Substitutions in a minibinder against Macrococcus uS19

Target, small ribosomal subunit protein uS19 from Macrococcus (possibly one domain of it): MLEMPICATDMCIYQSPEVEGKTQIYSFCGEVRIIDERAEKLLDQTLIFFGSNIKTRRQSAKVLTRHMHHLPIIIEPSIEWMYYPIHQSKTHFQLFIQHQMIYHFEGKKDQTRIFFINNMELVVPQNINFIHKQHQKALLLADLQSKIIKRQLHLSNYR

Starting minibinder, 65 residues: MSKIEELLEKLLELLRKGKIGILMVWRSKKTGKIVQVIVEGPDDEEVNKLYKEFLEAIKEEKKEE

Modelled complex:
Amino acid sequence: MLEMPICATDMCIYQSPEVEGKTQIYSFCGEVRIIDERAEKLLDQTLIFFGSNIKTRRQSAKVLTRHMHHLPIIIEPSIEWMYYPIHQSKTHFQLFIQHQMIYHFEGKKDQTRIFFINNMELVVPQNINFIHKQHQKALLLADLQSKIIKRQLHLSNYR
Amino acid sequence: MSKIEELLEKLLELLRKGKIGILMVWRSKKTGKIVQVIVEGPDDEEVNKLYKEFLEAIKEEKKEE
């Protein structure tokens, strides 16, 4: 039976460049799961349960937001379940963060602290302006997707 | 500054130098004290030694409670 590798309470999905093909998933409750697979593959496998895939979600995000790069990936828009990428080419890591699990950022040019709603802090070697931009893309996508869904829901109730 | 906070500052410096990929810190809501740290990144002797000291300092603090 195919199992969904990522759930809505998973806050962070991290793939280190040092351990190819392994991904660490950090949940709201503080548990850490290690899965022998690439992070994007796990996101893609999760999206199967929602009739979609990463390629389709990224294409939709491009159309809606008019951004071309480092796009957020929606898993299920009705619960605002999505992840946005934070990457650093110098360190070659992949990090995906669920936008609704964050309440605050603090940081400098070379280092940012990300504060999660469960009192966890994540410190990444990335400037705060880049992270703000990524977070804003996620907020924009969530808003635009919600408006589309609400409009179609409204239309479907005309009978 | 507590021993744990001193060690955290050293870990943050190693993060700035690129010897740590990400650093995750959990704080108690009641006390604001650090109760857990996870370090992820390249295998580095300085990081491994410092992280071990950090974990031992947390254990000692729990014993005193």
């Amino acid at each position: 039976m195919l199992e969904m590798p990522i759930c809505a309470t998973d806050m962070c999905i991290y793939q280190s460049p040092e351990v190819e093909g392994k991904t660490q998933i950090y949940s709201f409750c503080g548990e850490v799961r290690i899965i022998d697979e690439r992070a994007e593959k796990l996101l893609d496998q999760t999206l199967i349960f929602f009739g979609s895939n990463i390629k389709t979600r990224r294409q939709s995000a491009k159309v809606l937001t008019r951004h071309m790069h480092h796009l957020p990936i929606i898993i299920e828009p009705s619960i605002e379940w999505m992840y946005y990428p934070i990457h650093q080419s110098k360190t070659h890591f992949q990090l995906f963060i669920q936008h609704q699990m964050i309440y605050h950022f603090e940081g400098k040019k070379d280092q940012t602290r990300i504060f999660f709603i469960n009192n966890m802090e994540l410190v990444v070697p990335q400037n705060i302006n880049f992270i703000h931009k990524q977070h804003q893309k996620a907020l924009l996508l969530a808003d635009l997707q919600s408006k589309i869904i609400k409009r179609q829901l409204h239309l479907s109730n005309y009978r | 500054m507590s021993k744990i906070e001193e060690l955290l500052e050293k870990l943050l410096e190693l993060l700035r130098k690129g010897k740590i990929g990400i650093l995750m810190v959990w704080r108690s809501k009641k006390t604001g004290k650090i109760v857990q740290v996870i370090v992820e990144g390249p295998d580095d002797e300085e990081v491994n030694k410092l992280y071990k000291e950090f974990l031992e300092a947390i254990k000692e603090e729990k014993k005193e409670e």

The site lay along a target strand spanning Met120 to Val124, with which the binder's first strand paired through backbone hydrogen bonds. To one side, the binder's strands met target Tyr14, Gln24 and Tyr26; to the other, its first helix met target Gln111. All structures and binding effects here were computed, and would need testing by experiment. Each mutant was built on and compared with the baseline, the best design up to that point.

Ile22→Thr changed a first-strand residue that lay against target Tyr14 and Leu122. Predicted binding was reduced, and the mutant could not be placed reliably on the target. Threonine is smaller and more polar than isoleucine, so it probably covered this hydrophobic patch less well.

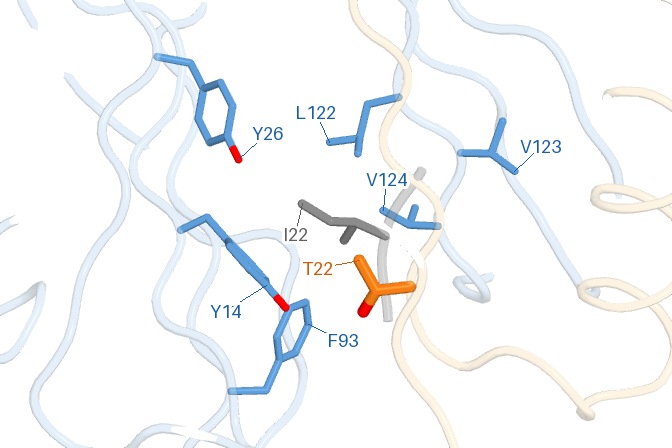
Ile22→Thr near target Tyr14 and Leu122, with the old side chain gray, the new one orange and target residues blue. Here and below, any dashes link polar atoms that lie close in one sampled model; the text counts only contacts that most of the models share.

Arg27→Gly/Glu40→Asp altered both strands. Arg27 had a salt bridge to target Glu121 and a backbone bond to Asn119, and sat near the like-charged Arg113; Glu40 touched target Tyr14 and hydrogen-bonded to Gln24. The mutant was predicted to bind more weakly, with no dependable model of the complex. Glycine cannot form a salt bridge and loosens strands, while aspartate has less reach than glutamate, so either could have been responsible.

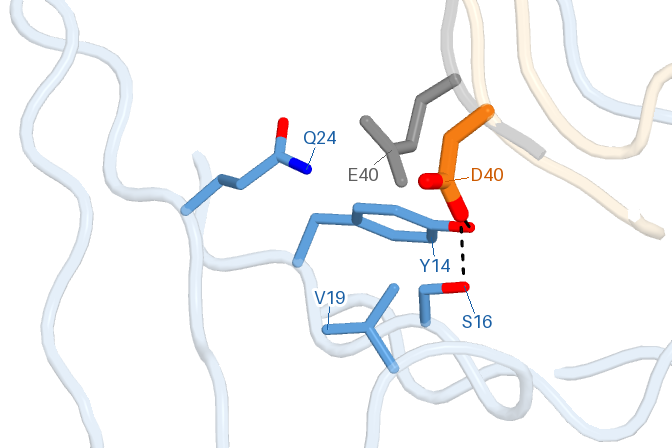
Glu40→Asp near target Tyr14 and Gln24.

Leu15→Met replaced a first-helix residue touching target Gln111, Val123 and Pro125. Predicted binding improved, and Met15 entered the baseline. It kept those partners and added target Val124, while binder Leu23 gained side-chain contact with target Val123. The longer, flexible methionine apparently fitted this largely nonpolar surface more closely.

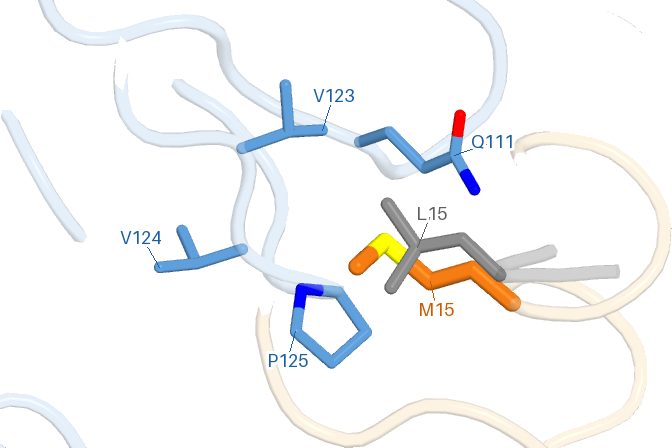
Leu15→Met beside target Gln111, Val123, Val124 and Pro125.

Asn48→Glu fell in the second helix, where the asparagine had no lasting contact with the target. Predicted binding was reduced. The glutamate also stayed clear of the target, so the contacts did not explain the loss.

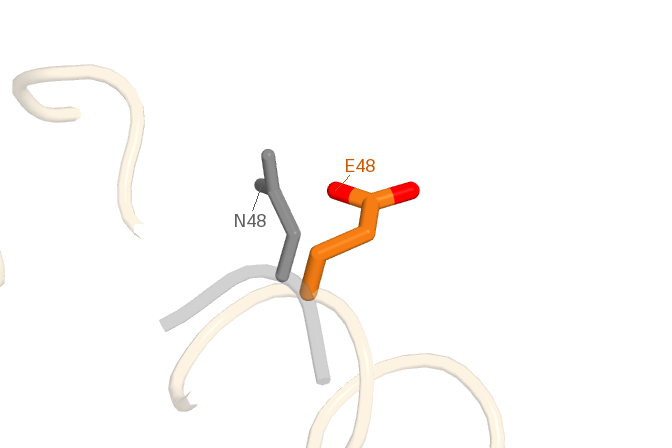
Asn48→Glu, with no target residue close enough to draw.

Glu9→Phe/Glu40→Leu removed two acids: helix residue Glu9 grazed target Lys108, and Glu40 touched target Tyr14 and bonded to Gln24. Predicted binding was essentially unchanged, and neither was kept. Phe9 found no stable partner, Leu40 rested against target Tyr14 and Tyr26, and binder Arg16 gained a salt bridge to target Asp110. These gains may have offset the lost hydrogen bond.

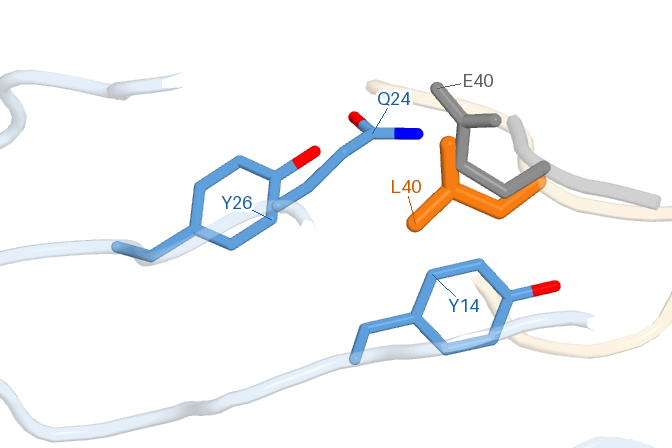
Glu40→Leu among target Tyr14, Gln24 and Tyr26.

Leu12→Ile changed a helix residue that touched target Gln111 and Val123 and made a backbone hydrogen bond with Gln111. This mutant was predicted to bind more weakly. Ile12 only brushed Gln111, and binder Arg16 lost its hydrogen bond to that same target residue. Branching next to the backbone suits helices less well and may have disturbed the fit.

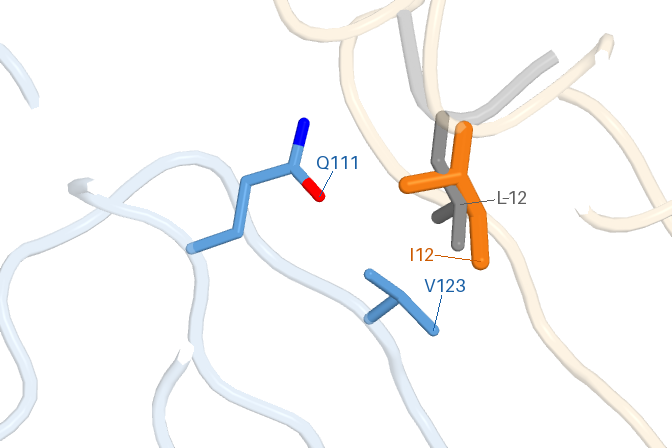
Leu12→Ile near target Gln111 and Val123.

Gly21→Asp added a side chain to the first strand, where glycine made only faint contact with target Tyr14 and Pro125. Predicted binding improved greatly, and Asp21 joined the baseline. It hydrogen-bonded to target Tyr14 and His92 and lay against both, as well as Phe93. Binder Glu40 gained a hydrogen bond to target Tyr26 while losing some contact with Gln24. The short carboxylate probably filled an unused space within reach of hydrogen-bond donors.

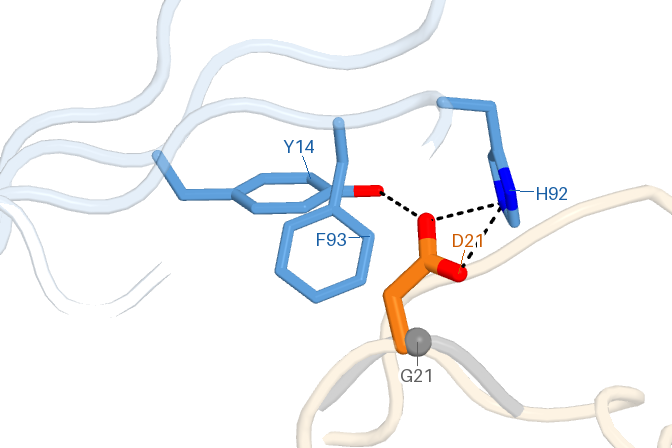
Gly21→Asp beside target Tyr14, His92 and Phe93.

Met24→Ile replaced a first-strand residue lying against target Cys12, Tyr26, Met120 and Leu122. Predicted binding held steady, and methionine stayed. Ile24 lost Cys12 but kept the others, suggesting that a shorter hydrophobic side chain covered this patch adequately.

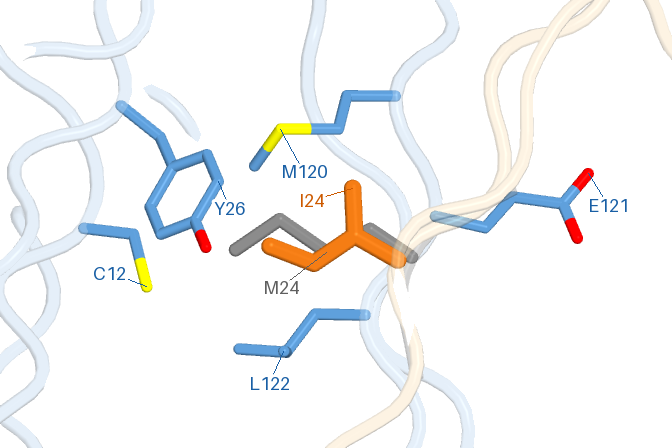
Met24→Ile among target Cys12, Tyr26, Met120 and Leu122.

Leu12→Phe/Leu23→Glu changed two residues that touched target Val123. Leu12 also had its backbone bond to target Gln111, and Leu23 paired with the backbone of Val123. Predicted binding fell sharply, and no trustworthy bound arrangement emerged. A charge at this nonpolar junction of helix and strand could have been costly, as could a bulky ring, but the two were not separated.

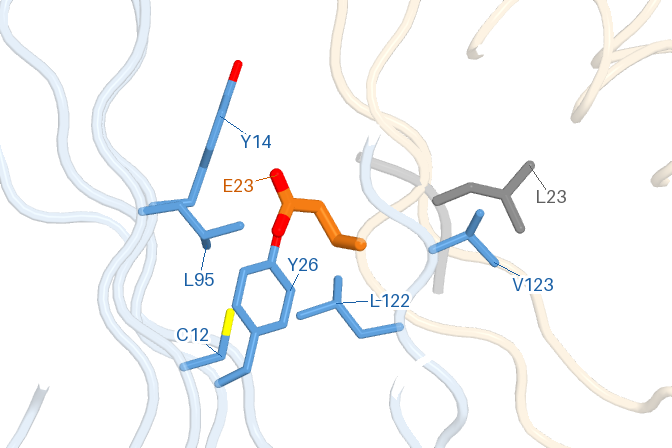
Leu23→Glu, laid onto the earlier design's pose, near target Leu122 and Val123.

Leu12→Arg put a positive charge in place of the leucine beside target Val123 and Gln111. Predicted binding was about the same, and the baseline stood. Arg12 lost Val123 and sat near the like-charged target Arg113, but kept the backbone bond, hydrogen-bonded further to Gln111 and touched Lys108. Binder Glu9 gained a salt bridge to target Lys108, binder Ile22 reached target Phe93, and binder Arg16 lost its bond to Gln111. Gains and losses apparently balanced.

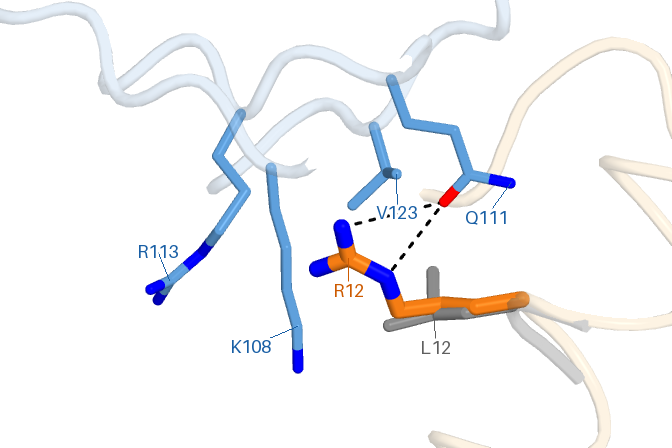
Leu12→Arg near target Lys108, Gln111, Arg113 and Val123.

Met15→Val/Asp21→Ile replaced the methionine against target Gln111 and Val123 to Pro125, and the aspartate bonded to target Tyr14 and His92. The mutant was predicted to bind far more weakly. Val15 kept the same partners, whereas Ile21 touched Tyr14 and Phe93 without any hydrogen bond. Binder Arg16 lost target Gln111, and binder Met24 lost target Cys12. The missing polar bonds were a plausible cause, though valine in the helix may also have contributed.

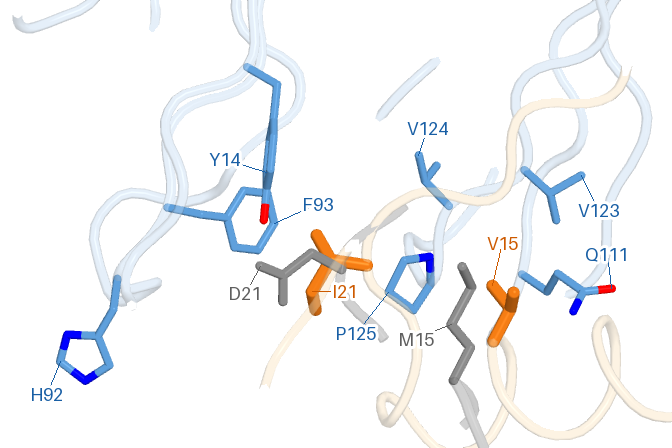
Met15→Val/Asp21→Ile with target Tyr14, His92, Phe93, Gln111 and Val123 to Pro125.

Met24→Leu/Val25→Ile changed neighbors in the first strand. Met24 touched target Cys12, Tyr26, Met120 and Leu122, and Val25 paired with the backbone of target Glu121. Predicted binding improved, and both were carried forward. Leu24 kept all its partners except Cys12, and Ile25 kept the backbone pairing. With no new contacts to explain the gain, a better-fitting or steadier strand was only a possibility, and neither substitution could be credited alone.

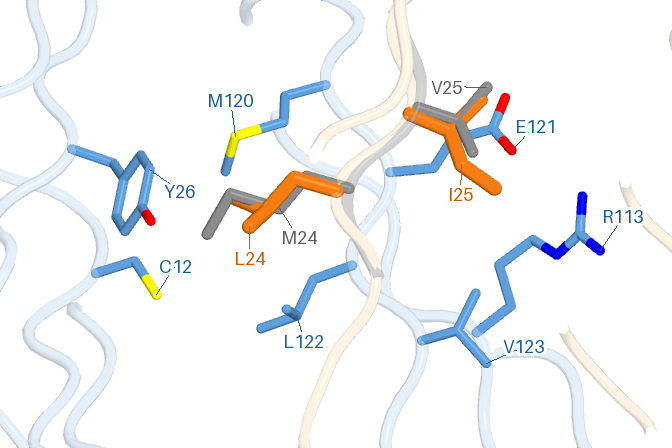
Met24→Leu/Val25→Ile with target Tyr26 and Met120 to Val123.

Leu12→Glu/Glu65→Gln changed the leucine next to target Val123 and Gln111, along with the binder's C-terminal residue, which had no regular partner. There was little change in predicted binding, and neither was adopted. Glu12 kept the backbone bond and traded Val123 for salt bridges to target Lys108 and Arg113, while Gln65 remained free. The charge pairs probably just compensated for the lost nonpolar contact.

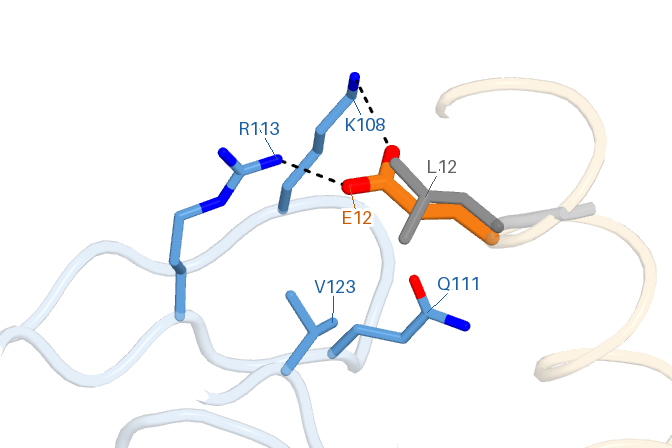
Leu12→Glu near target Lys108, Gln111, Arg113 and Val123.

Lys29→Pro altered a loop residue resting against target Asn119. Predicted binding was unchanged, so lysine remained. Proline made only slight contact with Asn119, suggesting that this peripheral interaction contributed little.

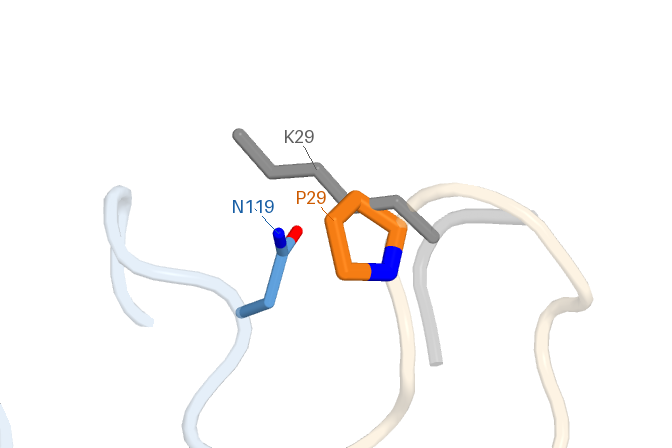
Lys29→Pro next to target Asn119.

Arg16→Asp/Trp26→Gln replaced a helix arginine that bonded to target Gln111 and touched the like-charged Lys109, and a strand tryptophan lying on target Met120. The pair left predicted binding about level and was not kept. Asp16 still bonded to Gln111, Gln26 still touched Met120, and binder Glu9 gained a salt bridge to target Lys108. Neither large side chain seemed essential, although opposing effects could have cancelled.

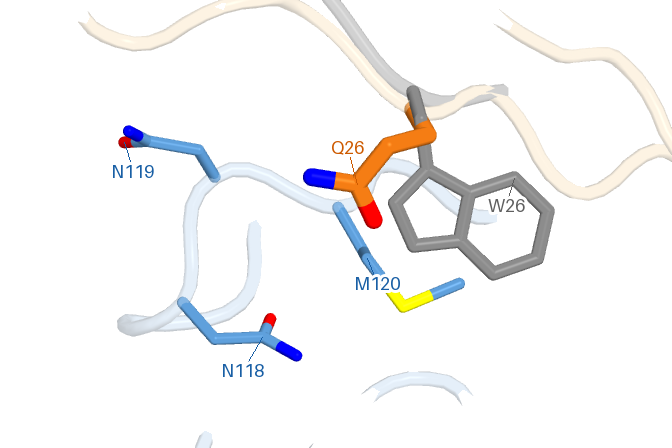
Trp26→Gln near target Asn118, Asn119 and Met120.

Leu12→Glu, made alone, replaced the leucine that touched target Val123 and bonded through its backbone to Gln111. The mutant was predicted to bind about as tightly as the baseline, which stood. Glu12 retained the backbone bond and formed a salt bridge with target Arg113. Since leucine, arginine and glutamate performed alike while isoleucine did worse, a helix-friendly shape able to keep that bond probably mattered more than charge.

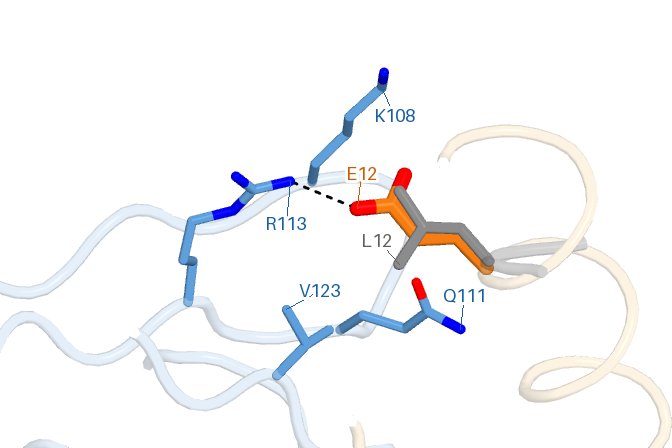
Leu12→Glu with target Lys108, Gln111, Arg113 and Val123.

Leu8→Lys/Trp26→Tyr changed a helix leucine that skimmed target Arg113 and the tryptophan on target Met120. Predicted binding again showed no clear shift, and neither was retained. Tyr26 of the binder kept the Met120 contact. Lys8 sat near the like-charged Arg113 and formed a salt bridge with target Glu121, which also gained contact with binder Ile25 but lost its bridge to binder Arg27. One charge pair seemed simply to have replaced another.

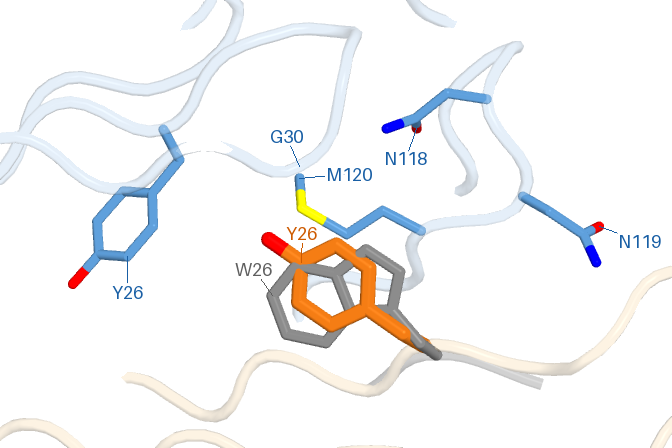
Trp26→Tyr near target Asn118, Asn119 and Met120.

Asp21→Leu/Pro42→Val replaced the aspartate, which in this baseline bonded to target Tyr14 and touched Phe93, and a loop proline against target Glu18. Predicted binding was reduced. Leu21 touched target Pro17 and Phe93 but lost Tyr14, and Val42 held no contact. Binder Ile22 lost target Leu95, and binder Glu40 lost its bond to target Tyr26. This again suggested a polar requirement at position 21, though the proline's removal may have shared the blame.

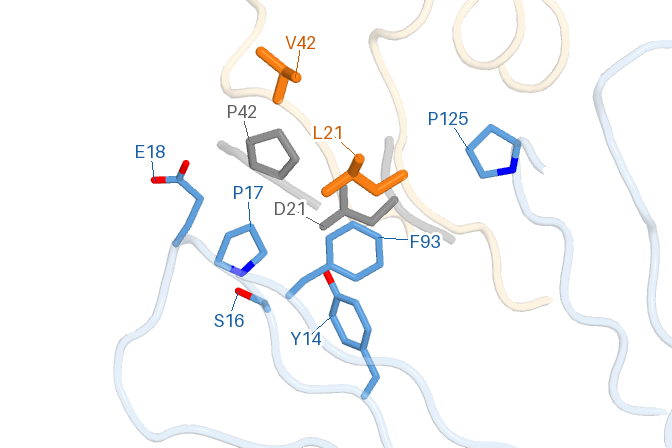
Asp21→Leu/Pro42→Val with target Tyr14, Pro17, Glu18 and Phe93.

Arg16→Gln/Ile25→Phe changed the arginine touching target Lys109 and bonded to Gln111, and the isoleucine paired with target Glu121. Predicted binding was unchanged, and the baseline was retained. Gln16 only grazed its partners, while Phe25 kept the backbone pairing and lay against target Arg113 and Glu121. The ring's added contact may have made up for the lost hydrogen bond.

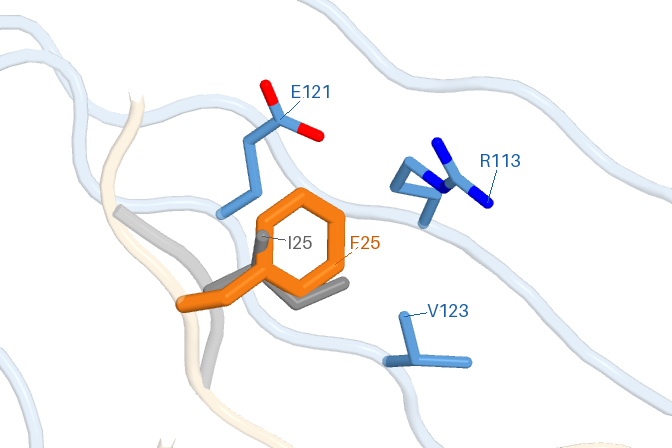
Ile25→Phe near target Arg113, Glu121 and Val123.

The best design overall carried Leu15→Met/Gly21→Asp/Met24→Leu/Val25→Ile. It was predicted to bind far more tightly than the starting design, with a confidently modelled interface.

Final sequence: MSKIEELLEKLLELMRKGKIDILLIWRSKKTGKIVQVIVEGPDDEEVNKLYKEFLEAIKEEKKEE

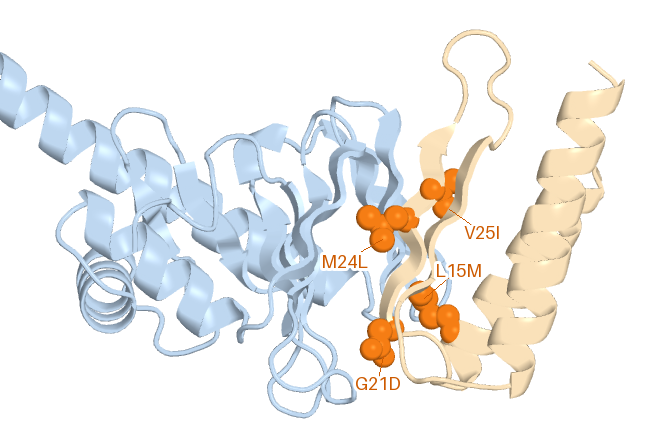
The final complex, with the target pale blue, the binder pale orange and side chains that differ from the start shown as orange spheres.

For this target, the predictions favored a binder strand paired through positions 23 and 25 with the backbone of target Val123 and Glu121, and lined with hydrophobic side chains: isoleucine at 22 against target Tyr14, Phe93, Leu95 and Leu122, leucine at 23 against Val123, and leucine at 24, introduced together with Ile25, against Tyr26, Met120 and Leu122. The largest predicted gain came from aspartate at binder position 21, hydrogen-bonded to target Tyr14. In the helix, methionine was favored at 15, against target Val123 to Pro125, and position 12 accepted leucine, arginine or glutamate while keeping its backbone bond to target Gln111. Binder Arg27 and Glu40 supplied flanking polar contacts, while positions 16, 26 and 29 appeared tolerant, and extra salt bridges brought no clear predicted benefit.

The predictions disfavored threonine at binder position 22, isoleucine at 12 and, for reasons not evident, glutamate at 48. Hydrophobic residues at 21, a charge at 23, phenylalanine at 12, valine at 15 or 42, glycine at 27 and aspartate at 40 also warranted caution, although each was seen only alongside another substitution.